The target was a NIPSNAP domain-containing protein from Oxalobacteraceae, or possibly one domain of it. Its binding site spanned helices, strands and adjoining loops, and the starting design was a helical minibinder of 94 residues.

Target sequence: MSMNLVVLIKIKYGRVEEAVSILKEIAQFLEPHGWKLLASYTPFIGDLGHLYDIWEVPDANAVPNALTALAGNKKWEEVFARWSDVCESEHISVCAKVI

Starting design: SDEDLTLAELVRELRELRRRTERVVEASRGLPGREEIARLGRLALGAVRQGLEFARRHRDEADSEEVRALARFFLQKGRMRFPVALDAYERARN

The predicted pose of the binder on its target:
């Protein structure tokens, strides 16, 4: 059964555009493992400096399996380090689609 | 392999990773760059704490493959983030 991940990320001041560029790279790494980035939203009214990322995954196991497959991949580790550099916090919700 | 871990075993791994990360953050106090090390540690702790809370809320579903898979995901997120904090700590102490 497919499910959605809703990720709320607080980004360092002034670095949202950089974070979006890195997110596109992350999505390229995750796509072969069944993750589909449906949308990423950044408020321009509200809580500025945040991203709301909406992912679809084919099942619960696709979630950990992607990270297992990428473990030790040097290019992935470099992208993830750049992601860590721009992030202040990250919160992940695993959601049922209600509509 | 983490795939075979029970929910209880995943919780033990999450708690251990929490302790290791807290030790790195605590040991960094007084070092140059302690604020960055703490930030990186908070990212790892965020993943681990989400995993622990998820496991607590779903403890009555411990045999669910979905519950175990998601607990495993948070453990893996923490394991990805912890080395970033540890590396920053090691650089600061020389």

The binder's second helix lay along the target's strand from Glu88 to Ile92 and the loop preceding it, while its third helix faced the helical surface around Pro64, Leu67 and Phe80. All structures and shifts in binding described here were predicted, and none was measured. Each mutant was made from, and compared with, the best design so far, called the incumbent.

The first mutant combined R39M and R72Y and was computed to be strongly unfavorable. In the second helix, Arg39 had hydrogen-bonded to the target backbone at Ser84 and Cys87, whereas methionine merely rested against Lys12 and Glu88. In the third, Tyr72 still touched the target's Pro64 but lost the arginine's hydrogen bond to Asn61. Either loss could have contributed.

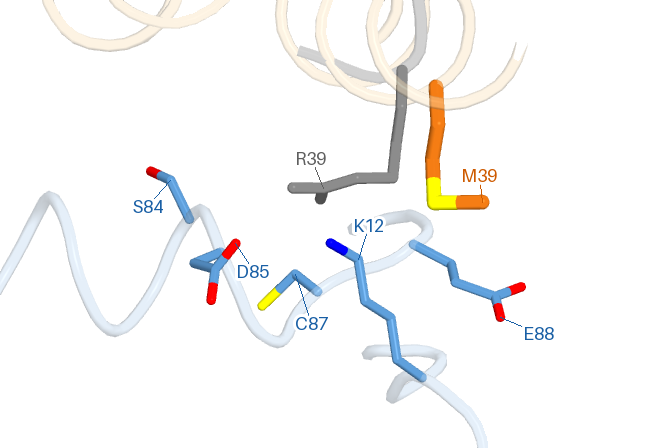
R39M with target Lys12, Ser84, Asp85, Cys87 and Glu88, showing the old side chain in gray, the new one in orange and the target's residues in blue. Here and below, any dashes link polar atoms that lie close in one sampled model; some don't hold up in repeat predictions, and the text doesn't count them.

M80W, in the third helix, was disfavored by the calculation. Tryptophan retained the methionine's contacts with target Leu67, Trp76 and Phe80 and also reached Val63. However, the binder's Leu70 lost touch with Val63, and its Phe73 with Pro64, suggesting that the rigid ring was accommodated at its neighbors' expense.

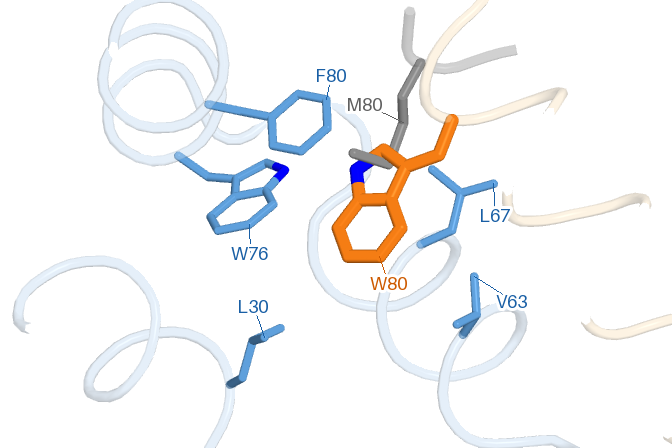
M80W with target Leu30, Val63, Leu67, Trp76 and Phe80.

The adjacent change R81Y was computed to be favorable, and this mutant became the incumbent. Arginine had touched the target's Phe80, hydrogen-bonded to Ser84 and formed a salt bridge with Glu90. Tyrosine lay against all three and hydrogen-bonded to Trp83 and Glu90. A ring tipped with a hydroxyl apparently suited this partly aromatic, partly polar patch better than a flexible cation.

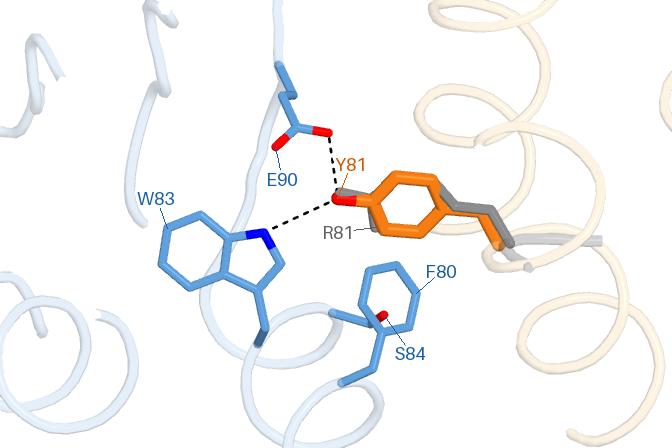
R81Y with target Phe80, Trp83, Ser84 and Glu90.

The calculation strongly disfavored R39P. Proline made no lasting contact with the target, so the hydrogen bonds to the backbone of Ser84 and Cys87 vanished, and a salt bridge between binder Glu36 and target Lys12 went with them. Lacking an amide hydrogen, proline may also have disturbed the second helix.

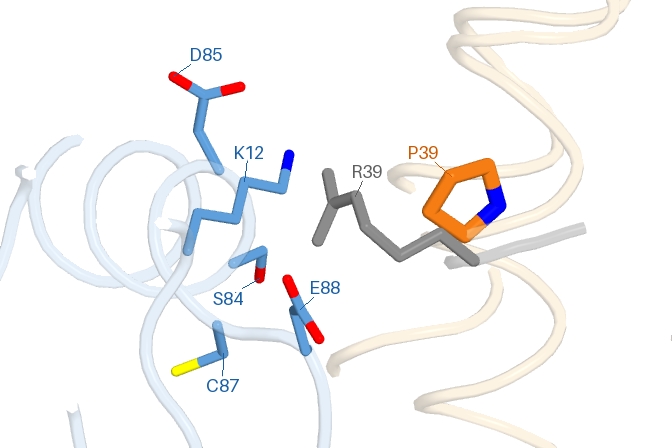
R39P with target Lys12, Ser84, Asp85, Cys87 and Glu88.

Pairing E36D with Y81R was computed to be unfavorable. Like the glutamate, Asp36 formed a salt bridge with target Lys12 while sitting near the like-charged Asp85. Arg81 regained its salt bridge with target Glu90 but surrendered the tyrosine's broader packing and its hydrogen bond to Trp83. Given the earlier result for R81Y alone, this reversion was the likelier cause.

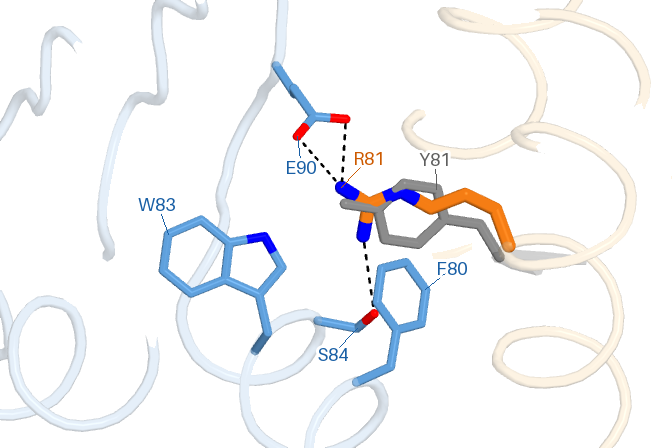
Y81R with target Phe80, Trp83, Ser84 and Glu90.

E22R left predicted binding essentially unchanged. The position lay in the first helix, where neither glutamate nor arginine engaged the target.

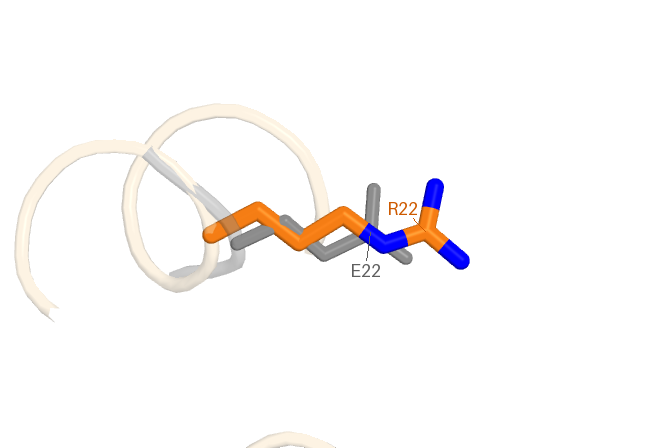
E22R, with no target residue near enough to be drawn.

A mutant carrying E66D and K77L, both in the third helix, was favored by the calculation and became the incumbent, retaining Tyr81. Asp66 touched the target's Ala60 just as glutamate had. Lys77 had lain against target Leu67 and Ile92 and formed a salt bridge with Glu90, whereas leucine contacted Phe80 instead. The binder's Tyr81 also settled against Trp83. Removing a charge from such nonpolar surroundings may have helped, although neither change was tested alone.

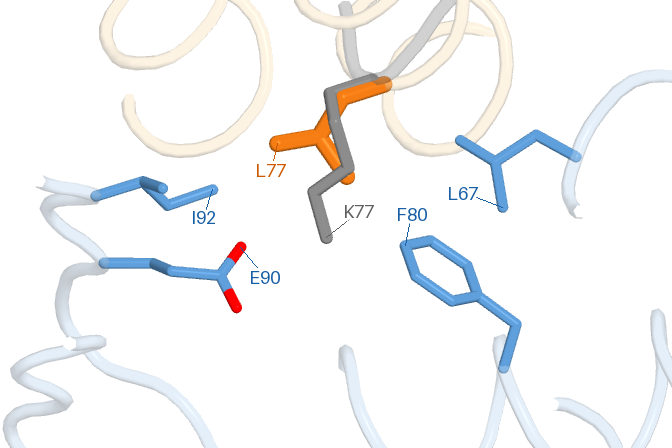
K77L with target Leu67, Phe80, Glu90 and Ile92.

Repeated on this incumbent, E22R was computed to be neutral. The side chain again stayed clear of the target, and binder Tyr81 ceased to lie against target Trp83 without evident cost.

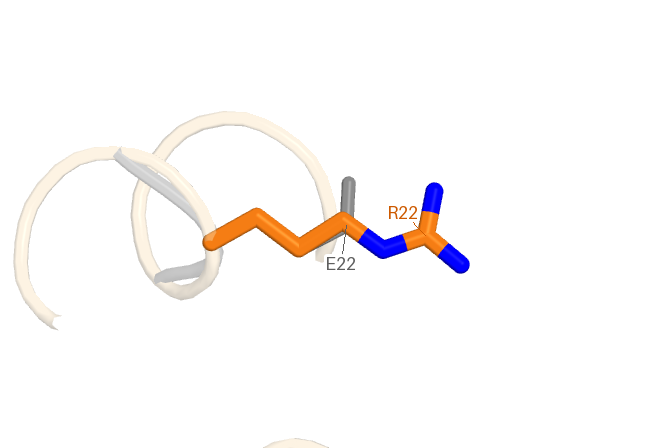
E22R, with no target residue within drawing range.

The calculation was indifferent to N94S. Neither residue at the binder's C-terminus met the target consistently. A hydrogen bond that binder Arg72 had been making to target Asn65 disappeared, with no apparent penalty.

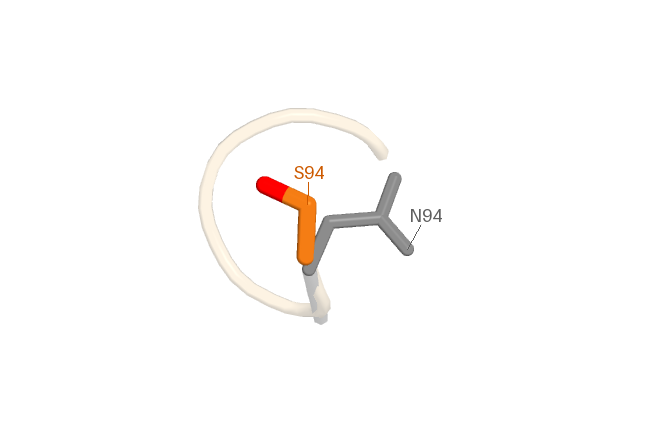
N94S, with no target residue close enough to show.

L43R, in the second helix, was computed to be highly unfavorable. Leucine had nestled against the target's Cys87 and Ser89. Arginine touched Cys87 and Glu88 and hydrogen-bonded to the Cys87 backbone, but it left Ser89, and the binder's Leu40 parted from Ser84. The new bond probably could not repay the cost of fitting a long, charged side chain into a space suited to leucine.

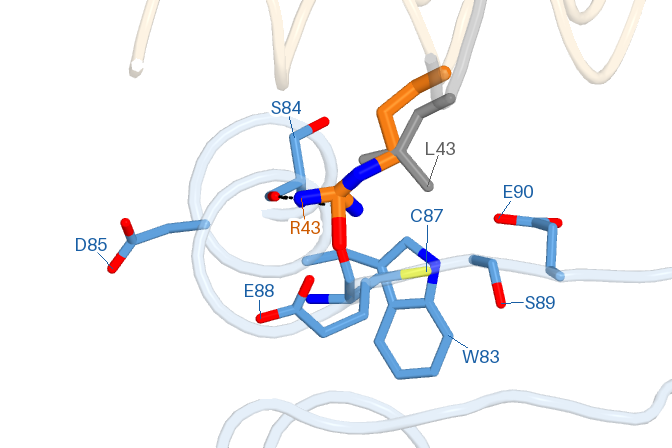
L43R with target Trp83, Ser84, Asp85, Cys87, Glu88, Ser89 and Glu90.

L43K together with R72S was strongly disfavored by the calculation. Lysine also bonded to the target's Cys87 backbone and abandoned Ser89, while Ser72 only grazed Pro64 and lost the bond to Asn65. Binder Arg39 lost its own bond to Cys87, and Glu36 its salt bridge with Lys12. The resemblance to L43R suggested that a cation at position 43 displaced its neighbors, though the serine may have added to the penalty.

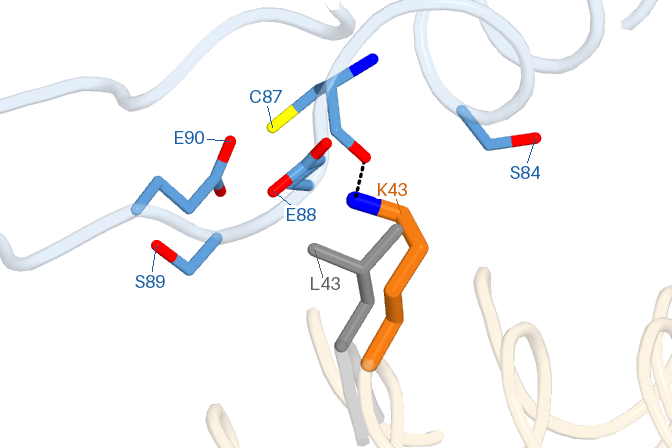
L43K with target Ser84, Cys87, Glu88, Ser89 and Glu90.

For R34E, the computed effect was negligible. Although it belonged to the second helix, this position had no stable contact with the target under either charge.

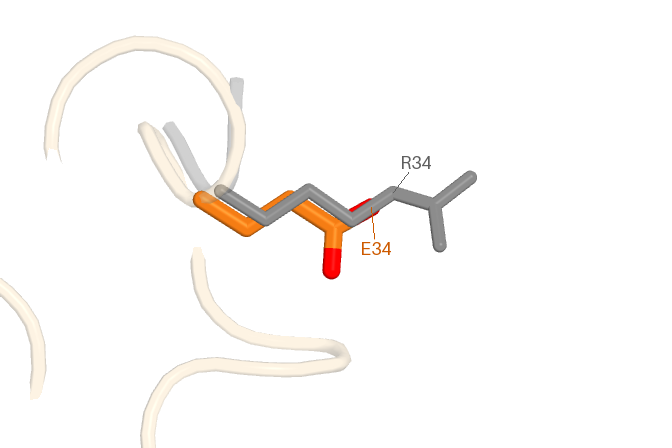
R34E, with no target residue near enough to appear.

The combination of R72F and Q76K was neither favored nor disfavored. Phe72 kept the contact with target Pro64 but not the bond to Asn65. Lys76 lay against Leu67 and Thr68, giving up the glutamine's hydrogen bonds to Thr68 and the Pro64 backbone. These polar contacts of the third helix thus seemed dispensable, unless the two changes offset each other.

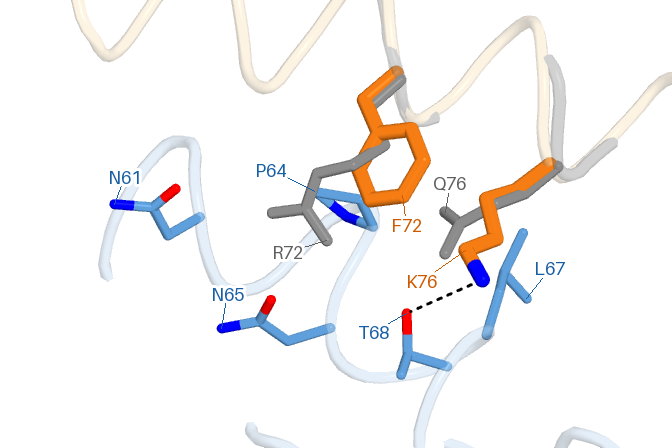
Q76K and R72F with target Asn61, Pro64, Asn65, Leu67 and Thr68.

R39Q with M80V was computed to be very unfavorable. Glutamine hydrogen-bonded to the target backbone at Cys87 and Glu88, but lost the arginine's bond to Ser84 and its contacts with Lys12 and Asp85. The shorter Val80 reached the target's Phe80 but no longer Leu67 or Trp76. Both changes removed contacts, and their shares of the loss could not be separated.

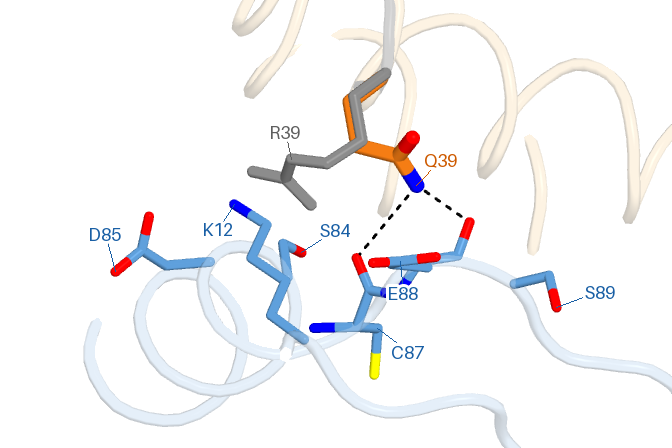
R39Q with target Lys12, Ser84, Asp85, Cys87, Glu88 and Ser89.

The calculation weighed heavily against F73Q. From the middle of the third helix, phenylalanine had filled a hydrophobic hollow formed by target Trp35, Val63, Pro64, Leu67 and Ile92. Glutamine touched only Val63, and the binder's Ala69 and Leu70 lost contacts as well. The ring had probably anchored this stretch of helix, which a polar amide could not do.

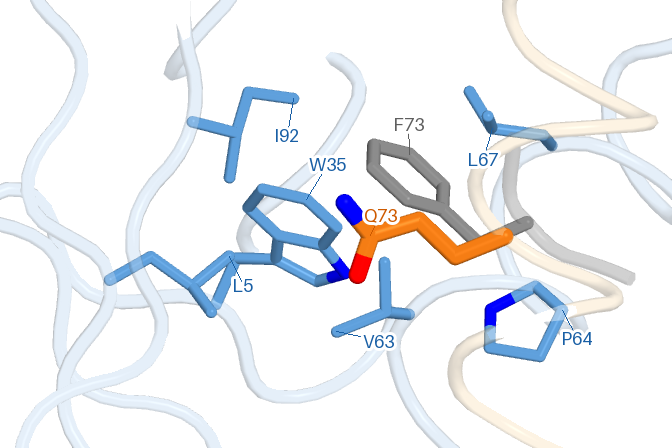
F73Q with target Leu5, Trp35, Val63, Pro64, Leu67 and Ile92.

P83A was computed to be favorable and gave a new incumbent. Neither proline nor alanine steadily touched the target, so direct contacts did not explain the gain. Alanine may have allowed a more regular third helix: the binder's Val84 now met target Phe80, and Tyr81 exchanged packing against Trp83 for packing against Glu90.

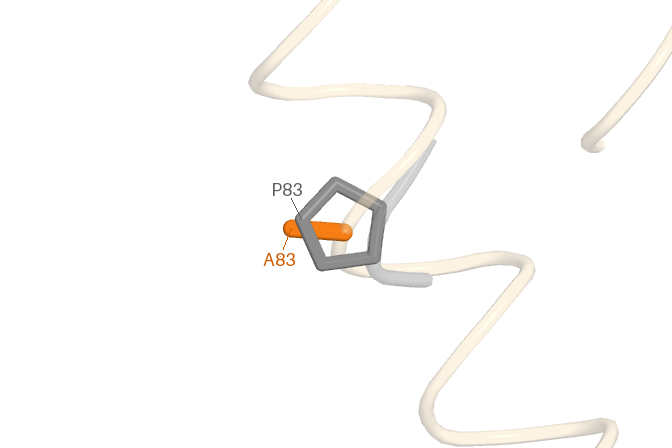
P83A, with no target residue close enough to be drawn.

This mutant, carrying E66D, K77L, Y81 from the R81Y change, and P83A, was the best overall. The calculation strongly favored it over the starting design, and its interface was predicted with confidence.

Final design: SDEDLTLAELVRELRELRRRTERVVEASRGLPGREEIARLGRLALGAVRQGLEFARRHRDEADSEDVRALARFFLQLGRMYFAVALDAYERARN

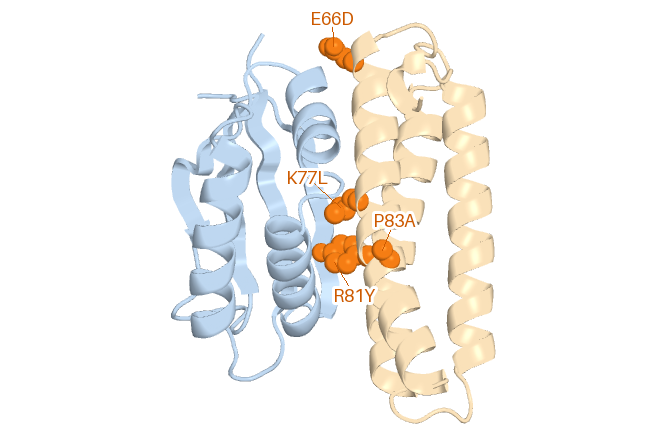
The final complex, with the target in pale blue, the binder in pale orange and the side chains that differ from the start as orange spheres.

Taken together, the predictions favored a binder whose third helix covered the target's hydrophobic surface with closely fitted side chains. They favored phenylalanine at position 73, in the hollow between Trp35 and Ile92, and flexible methionine rather than tryptophan at 80. Tyrosine at 81 suited the patch around Trp83 and Glu90, and alanine was preferred to proline at 83. Leucine at 77 was supported only jointly with aspartate at 66.

On the second helix, the predictions favored leucine at 43 against the target's Cys87 and Ser89, and arginine at 39 to bond with the backbone of Ser84 and Cys87, despite the like charge of nearby Lys12. Arg39 was, however, replaced on its own only by proline. Binder positions 22, 34 and 94 tolerated the changes tried, as did 72 and 76 when changed together. The features to avoid, as computed, were a polar residue at 73, a cation at 43, excess bulk at 80 and proline within either contacting helix.